The target was a DUF4296 domain-containing protein from a Deltaproteobacteria bacterium.

Target sequence: MFRRVVLLLTLSALSACVWRSYESIVEVHLTVLLQMTDKLCGIGEDAHVPAAADMAEFTYPAQRGRQFLRQFQRYAERSSYKDFGEFLDHYEAMLKRVDAARVNPESWHAERPLQLRDRALLSHLAATIRRDLKG

Starting nanobody, numbered sequentially along the chain: QVQLQESGGGLVQPGGSLRLSCAASGRTLSDYQVSWFRQAPGKEREFVATALGSSGSTFYADSVQGRFTVSRDNAKNTVYLQMNSLKPEDTAVYYCAIEQYTRSGVEDPYWGQGTQVTVSS

Here is the predicted structure of the unmutated complex.
């Protein structure tokens, strides 16, 4: 009896740790992607174009976000799901501009205002998604 | 061919207001993302405000939040930037830019020529 109760509580705790709501999974993705956005956009003098070998840190979180959307297509009618797709579209477009700046350094000045706009846009979309998750 | 013309800049005292206009020809702005940027002398161009196309959402840089408002008048094919409570640090050339999303990404923006705003006592 005591071993079975402890095992059930342990299994329940492990299930709770593995089982995450749709809302909590989206929030984890947003947090990571916003951190990567802040790194890429750097405010002021800290901004720089990452080397190609270092881009995996920024591309992998987007790939994980797309994988999440594919796995959870049953939520496709939710505004938070659609808005997260739009978030990823803008994030990935930002990565393409970073790659262009690496290939052509003179384009960096033309791309930096767009990167700062992308940071503001991604923050806005994240706030919108977070509000929808509460609804 | 898209052409953008900014207007409404000028000299204003701190605490004053200006309204900038970005008028477009060649394209209908209602489906475009329209952004305002500014560039002060010796500084990099920075983001100010954006009006999304079909959603109508707006968002702002932290430095102008609560003081600036972007709006659009689709009948005039024009986007406005209402600037209130102006500060000397708002002194810059202000540019509008438009972009449209495609399935393959975001198109390169079309930039206007800019309008000067000077805030000084």
């Amino acid at each position: 009896m005591f071993r079975r109760v402890v095992l059930l509580l342990t299994l329940s705790a492990l299930s709770a740790c593995v089982w995450r709501s749709y809302e909590s999974i989206v929030e984890v993705h947003l947090t990571v992607l916003l951190q990567m956005t802040d790194k890429l956009c750097g405010i002021g003098e800290d901004a720089h174009v990452p080397a190609a070998a270092d881009m995996a840190e920024f591309t992998y979180p987007a790939q994980r976000g797309r994988q999440f959307l594919r796995q959870f297509q049953r939520y496709a009618e939710r505004s938070s799901y659609k808005d997260f797709g739009e978030f990823l579209d803008h994030y990935e477009a930002m990565l393409k501009r970073v790659d262009a700046a690496r290939v052509n350094p003179e384009s960096w000045h033309a791309e930096r205002p767009l990167q700062l706009r992308d940071r503001a846009l991604l923050s806005h979309l994240a706030a919108t998604i977070r509000r929808d998750l509460k609804g | 061919q898209v052409q953008l013309q900014e207007s409404g800049g000028g000299l204003v005292q701190p605490g004053g207001s200006l309204r900038l206009s970005c008028a477009a020809s060649g394209r209908t702005l209602s489906d475009y993302q329209v952004s305002w940027f500014r560039q002060a002398p010796g500084k990099e161009r920075e983001f100010v405000a954006t009006a999304l196309g079909s959603s109508g959402s707006t968002f702002y840089a932290d430095s102008v939040q609560g003081r600036f408002t972007v709006s659009r008048d689709n009948a005039k094919n024009t986007v406005y930037l209402q600037m209130n409570s102006l500060k000397p640090e708002d002194t810059a050339v202000y540019y509008c830019a438009i972009e449209q999303y495609t399935r393959s990404g975001v198109e390169d923006p079309y930039w206007g020529q800019g309008t000067q705003v000077t805030v000084s006592s």

All structures, and all gains, losses and ties in binding, were computed rather than measured.

## Design 1: Tyr101 to Val

Tyr101, in the binder's CDR3 loop, only grazed target His90. With Val in its place, recognition of the target was predicted to improve, and this became the working design. Val101 packed against target Asp89 and His90, suggesting that a short, branched side chain fitted this helical surface better than a large ring.

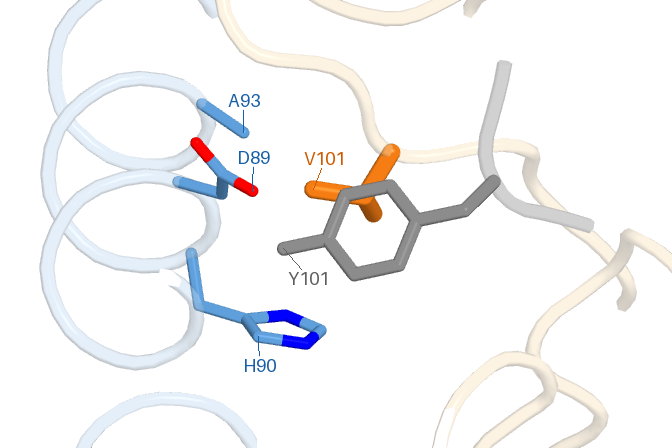
Tyr101 to Val, with the old side chain in gray, the new one in orange and target Asp89, His90 and Ala93 in blue. Only one of the repeated predictions is pictured each time, with dashes for its possible hydrogen bonds; the discussion ignores those that don't recur across predictions.

## Design 2: Thr58 to Ala

Thr58, in CDR2, made marginal contact with target His124. With Ala there, the binder was expected to bind about equally well, so Thr stayed. Ala58 was just as peripheral, which probably explained the indifference.

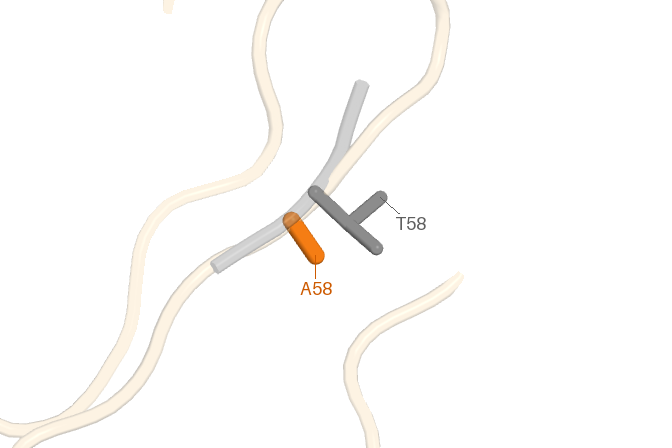
Thr58 to Ala, with no target residue near enough to draw.

## Design 3: Val106 to Ser

Val106, in CDR3, brushed target Ala93, Lys96 and Arg97. Predicted binding after the mutation to Ser was stronger, and it was kept. Ser106 only skimmed Ala93, but binder Val101 now packed on that residue too. A smaller, polar side chain may have let the loop settle closer.

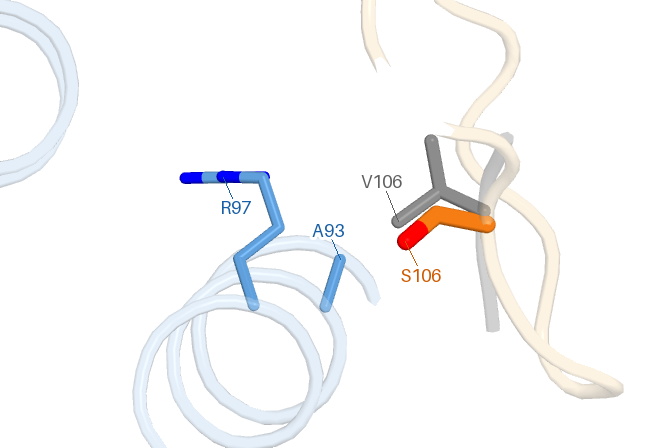
Val106 to Ser, beside target Ala93 and Arg97.

## Design 4: Gln33 to Thr, Leu52 to His, Ser106 to Val

Gln33, in CDR1, lightly touched target His90, Arg117 and Leu121. Leu52, in CDR2, rested on target Leu121, and Ser106 grazed target Ala93. With all three mutated, modelled recognition deteriorated sharply, and the set was dropped.

His52 left Leu121 for target Glu86 and His90, hydrogen bonding to the latter, while binder Ser54 lost its bond to Glu86. Thr33 only brushed Arg117, and Val106 packed on Ala93. Giving up a hydrophobic contact and undoing the previous mutation may both have contributed.

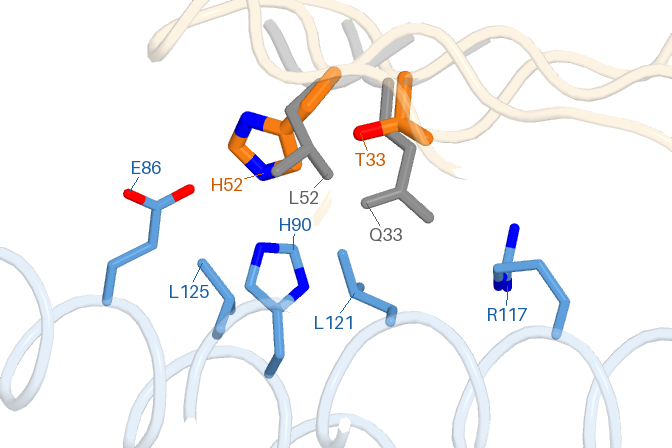
Leu52 to His and Gln33 to Thr, with target Glu86, His90, Arg117, Leu121 and Leu125.

## Design 5: Phe59 to Tyr

Phe59, in CDR2, lay against target Ala120, Leu121 and His124. With Tyr, the binder was predicted to bind far worse, so Phe remained. The ring traded Ala120 for target Leu125, and binder Val101 lost its packing on target Ala93. Burying a hydroxyl without a partner is costly, and accommodating this one may have shifted the binder.

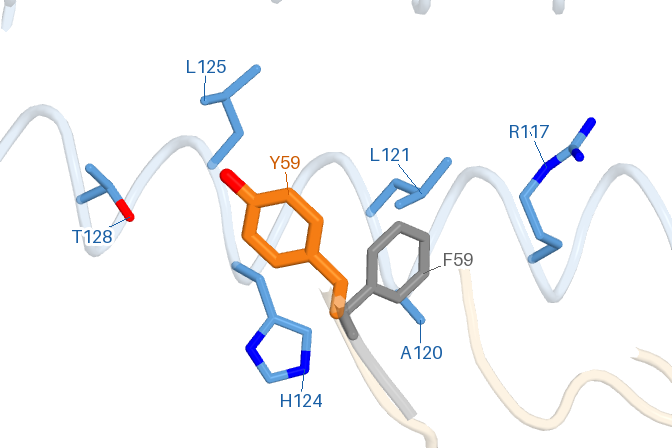
Phe59 to Tyr, among target Ala120, Leu121, His124 and Leu125.

## Design 6: Ser35 to Ala, Arg103 to His, Ser106 to Arg

Ser35, in CDR1, hydrogen bonded to target Arg117. In CDR3, Arg103 lay against the similarly charged target Arg66, and Ser106 skimmed target Ala93. Computed binding after these mutations was far weaker, and none was kept. The binder could not be placed reliably, leaving no new contacts to interpret. Removing the Ser35 hydroxyl or bringing Arg near target Lys96 and Arg97 could have been responsible.

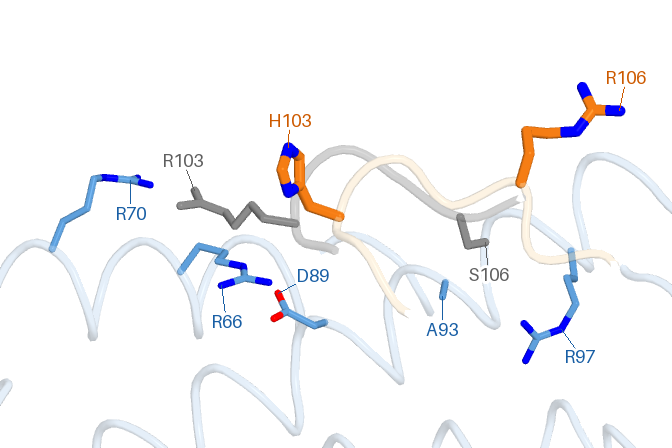
Arg103 to His and Ser106 to Arg, with target Arg66, Arg70, Asp89, Ala93 and Arg97.

## Design 7: Leu52 to Ile, Ser57 to Thr, Pro109 to Arg

In CDR2, Leu52 packed on target Leu121 and Ser57 grazed target His124, while Pro109 in CDR3 sat on target Leu114. Recognition was predicted to deteriorate with these mutations, and the working design stood.

Ile52 kept Leu121 and Thr57 packed on His124, but Arg109 left Leu114 for target Arg97. Binder Ser54 also lost its bond to target Glu86. Exchanging a nonpolar contact for neighboring positive charges was one plausible cost.

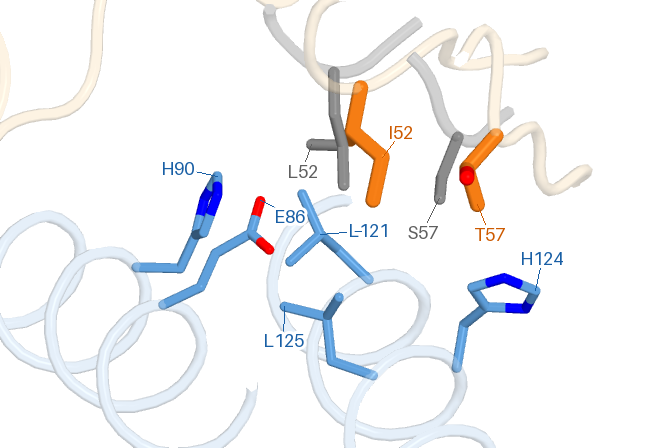
Leu52 to Ile and Ser57 to Thr, with target Glu86, His90, Leu121, His124 and Leu125.

## Design 8: Arg103 to Glu

Binder Arg103 pressed against target Arg66, positive beside positive. With the charge reversed, the binder was expected to bind about as well, so Arg stayed. Glu103 made only glancing contact with target Arg66 and Asp89, and lost packing may have offset any relief from repulsion.

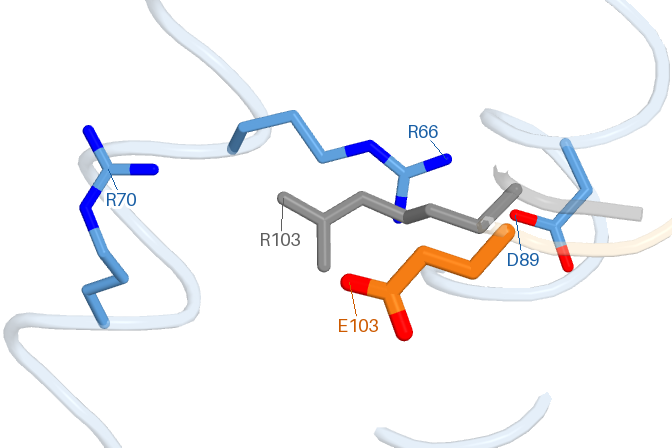
Arg103 to Glu, near target Arg66, Arg70 and Asp89.

## Design 9: Ser54 to Gly

Ser54, in CDR2, hydrogen bonded to target Glu86. Predicted binding after the mutation was about the same, and Gly was not adopted. Gly54 had no stable contact, but binder Ser57 gained a hydrogen bond to target His124, perhaps compensating.

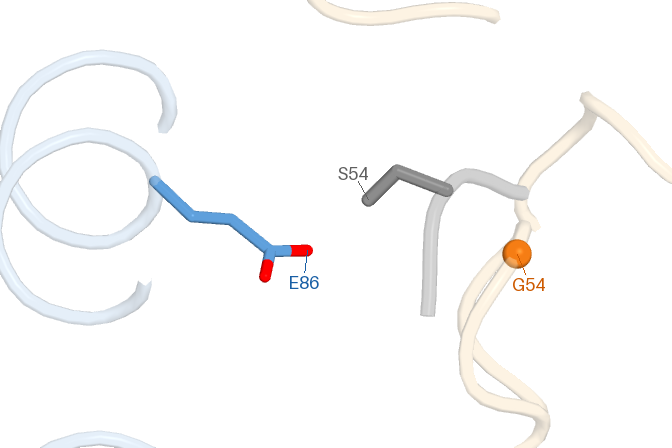
Ser54 to Gly, beside target Glu86.

## Design 10: Ser106 to Phe

Binder Ser106 had only a light contact with target Ala93. With Phe there, computed recognition deteriorated, and Ser was retained. The ring packed against target Lys96 and Arg97, so added contact alone was no guide to the outcome. As the comparison with Val had suggested, this position seemed to prefer something small and polar.

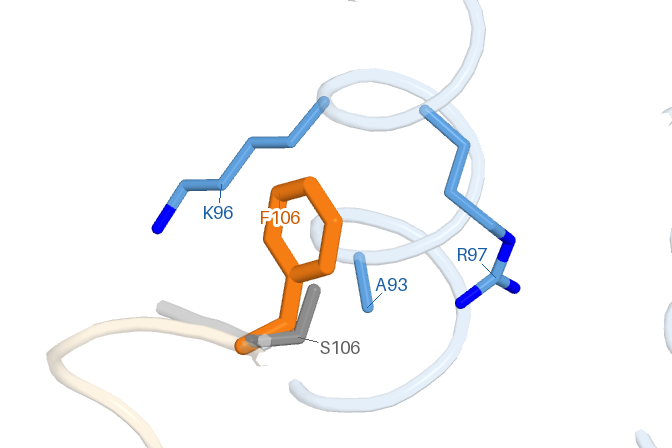
Ser106 to Phe, with target Ala93, Lys96 and Arg97.

## Design 11: Gly53 to Ala, Ser54 to Lys, Arg103 to Glu

Gly53, in CDR2, had no lasting target contact, Ser54 bonded to target Glu86, and Arg103 lay against target Arg66. With all three mutations, the binder was predicted to bind better, and this became the working design.

Ala53 still had no steady partner, Lys54 packed on Glu86, and Glu103 formed a backbone hydrogen bond with target Asp89. Binder Ser55 gained hydrogen bonds to Glu86, and binder Leu52 reached target Leu125. Since Glu103 alone had been neutral, a reseating of CDR2 seemed a likely contributor, though no single mutation could be credited.

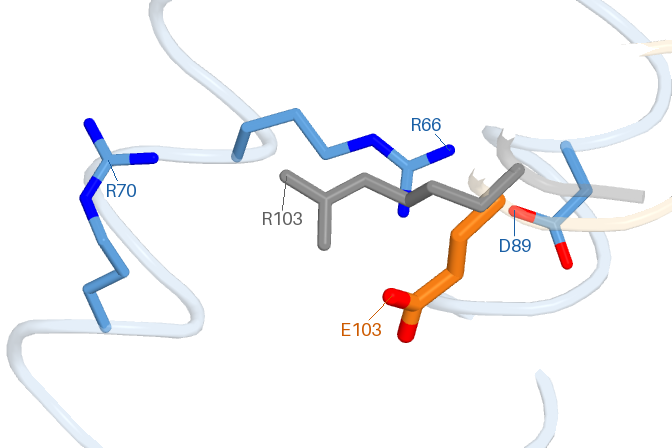
Arg103 to Glu, with target Arg66, Arg70 and Asp89.

## Design 12: Leu52 to Glu, Ser55 to Leu

Binder Leu52 lay on target Leu121 and Leu125, while Ser55 hydrogen bonded to target Glu86. Modelled binding after the two mutations was far weaker, and both were discarded.

Glu52 bonded to target His90 but sat near the similarly charged Glu86, and Leu55 only brushed target Asp83 and Leu125. Binder Lys54 gained a salt bridge to Glu86, yet binder Gln33, Ser57 and Glu103 all lost hydrogen bonds. The pair probably mismatched both sites, putting charge on a hydrophobic patch and hydrocarbon beside a carboxylate.

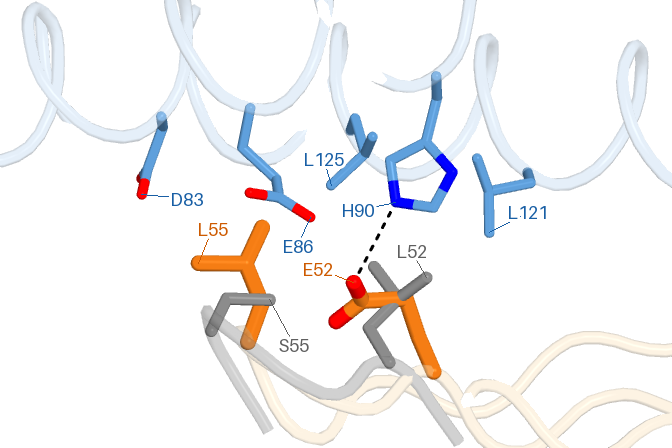
Leu52 to Glu and Ser55 to Leu, with target Asp83, Glu86, His90, Leu121 and Leu125.

## Design 13: Phe59 to Leu, Glu103 to Ser

Binder Phe59 covered target Ala120, Leu121 and His124, and Glu103 had a backbone bond with target Asp89. Recognition was predicted to continue essentially unaltered, and the working design stood. Leu59 covered the same patch, Ser103 only grazed Asp89, and binder Ser57 gained packing on His124. Position 59 apparently needed hydrophobicity more than an aromatic ring.

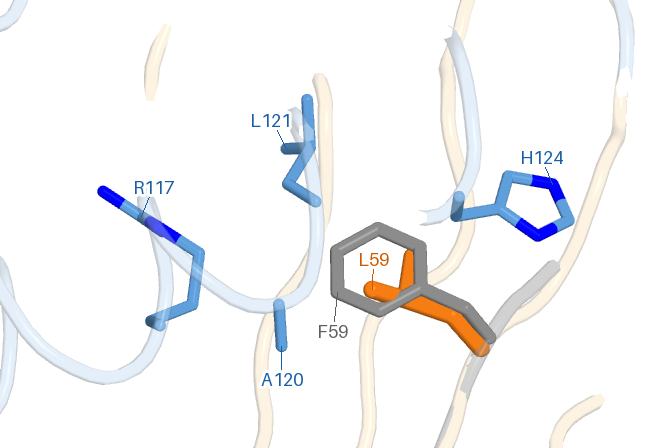
Phe59 to Leu, with target Arg117, Ala120, Leu121 and His124.

## Design 14: Thr50 to Asp, Glu103 to His

Thr50, in CDR2, just reached target Arg117, and Glu103 held its backbone bond with target Asp89. With both mutated, the binder was expected to bind about equally well, and neither was kept.

Asp50 formed a salt bridge with Arg117. His103 preserved the backbone bond while packing on and hydrogen bonding to target Arg66. Binder Gln33, however, lost its bond to target His90. That loss, and the cost of stripping water from polar groups, may have cancelled the gains.

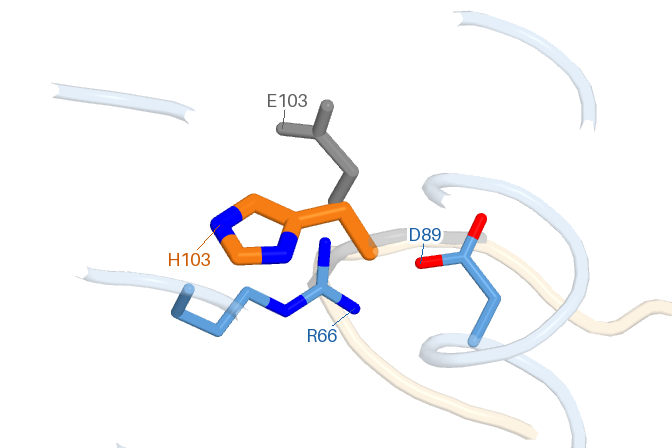
Glu103 to His, with target Arg66 and Asp89.

## Design 15: Leu52 to Phe, Phe59 to Leu

Binder Leu52 contacted target Leu121 and Leu125, and binder Phe59 covered target Ala120, Leu121 and His124. Predicted binding after this swap was weaker, so it was dropped. Leu59 kept its partners, but Phe52 exchanged Leu125 for His124, and binder Ser55 lost its hydrogen bonds to target Glu86. Because Leu59 had been tolerated in design 13, bulk at position 52 was the likelier cause.

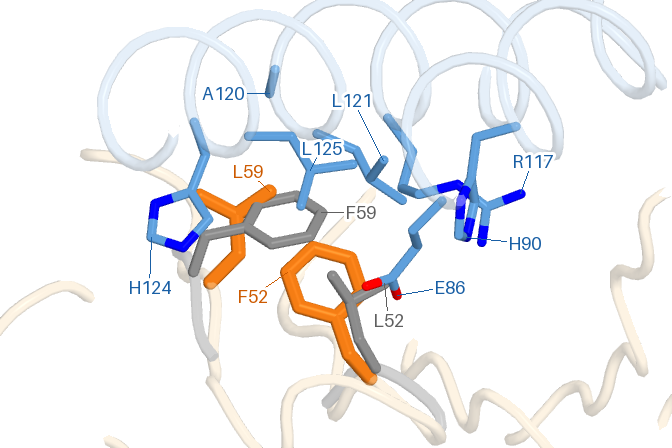
Leu52 to Phe and Phe59 to Leu, with target Glu86, Ala120, Leu121, His124 and Leu125.

## Design 16: Val101 to Ile, Ser104 to Asp, Gly105 to Asn

In CDR3, Val101 packed on target Asp89, His90 and Ala93, whereas Ser104 and Gly105 had no stable contacts. Computed recognition remained much the same with these mutations, which were not carried forward. Ile101 kept the same partners and the other two stayed disengaged, probably explaining the tie. Binder Ser106 traded a backbone bond with target Lys96 for packing on Ala93.

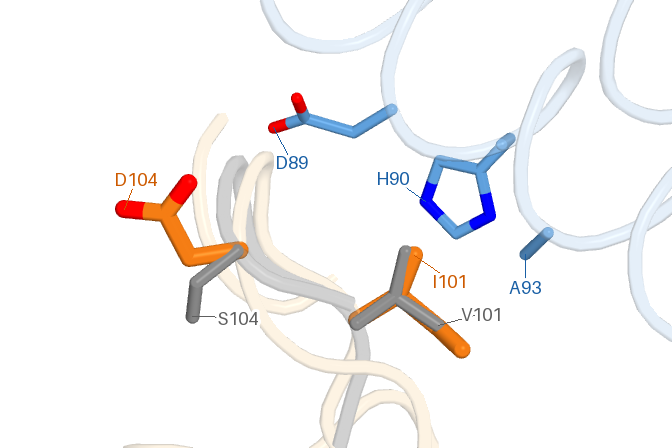
Val101 to Ile and Ser104 to Asp, with target Asp89, His90 and Ala93.

## Design 17: Thr58 to Ile

Binder Thr58 still only skimmed target His124. With Ile, the binder was predicted to bind about as well, and Thr stayed. Ile58 was equally marginal, although binder Ser57 gained packing on His124. Like Ala earlier, it suggested that this side chain mattered little.

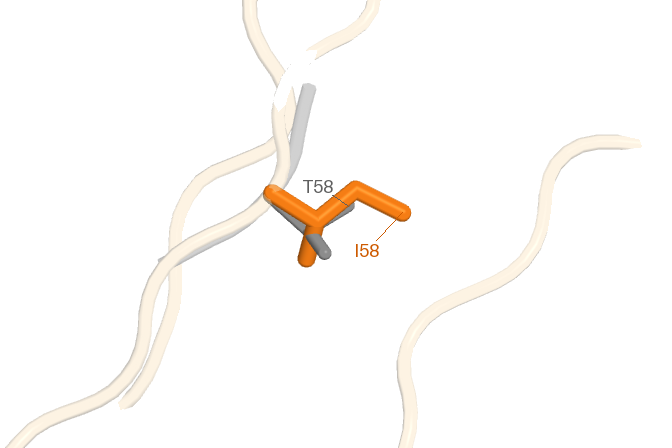
Thr58 to Ile, with no target residue close enough to show.

## Design 18: Gln33 to Ala, Glu103 to Ser

Binder Gln33 hydrogen bonded to target His90, and Glu103 made its backbone bond with target Asp89. Predicted binding after these mutations was stronger, and both were kept.

Ala33 only brushed His90, Ser103 retained the backbone bond, and binder Lys54 gained one with target Glu86. Shortening residue 33 may have given CDR2 room to settle, but neither mutation was tested alone.

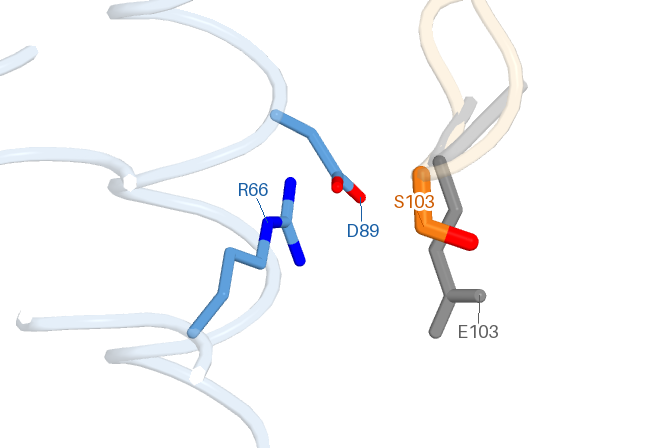
Glu103 to Ser, with target Arg66 and Asp89.

## What the predictions favored

Design 18 was the best overall, with far better predicted binding than the starting nanobody and a confidently modelled interface. It carried Gln33 to Ala, Gly53 to Ala, Ser54 to Lys, Tyr101 to Val, Arg103 to Ser and Val106 to Ser.

Final sequence: QVQLQESGGGLVQPGGSLRLSCAASGRTLSDYAVSWFRQAPGKEREFVATALAKSGSTFYADSVQGRFTVSRDNAKNTVYLQMNSLKPEDTAVYYCAIEQVTSSGSEDPYWGQGTQVTVSS

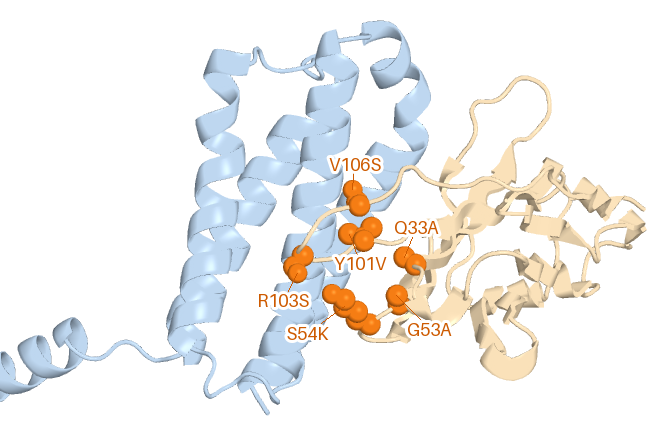
The final complex, with the target in pale blue, the binder in pale orange and side chains that differ from the start as orange spheres.

The predictions favored hydrophobic side chains against the target helix bearing Ala120, Leu121 and Leu125, namely Leu at binder position 52 and Phe, or possibly Leu, at 59. Beside them, binder Lys54 and Ser55 hydrogen bonded to target Glu86, Lys54 formed a salt bridge with target Asp89, and Ser57 bonded to target His124. In CDR3, Val or Ile suited position 101 and Ser suited 106. Position 103, bonding through the backbone, accepted several side chains.

The favored designs also preserved the contacts around target Arg117: a hydrogen bond from binder Ser35, a salt bridge from Glu99, and packing from framework Phe37 and Phe47. Binder Arg45 covered target Pro113, while Pro109 and Trp111 covered target Leu114. None of these was mutated alone, so their individual importance remained an inference.

The predictions argued against a hydroxyl on the ring at 59 and bulk at 106. With less certainty, because the mutations came in groups, they also disfavored polar, charged or aromatic residues at 52 and the loss of Ser35, Ser55 or Pro109.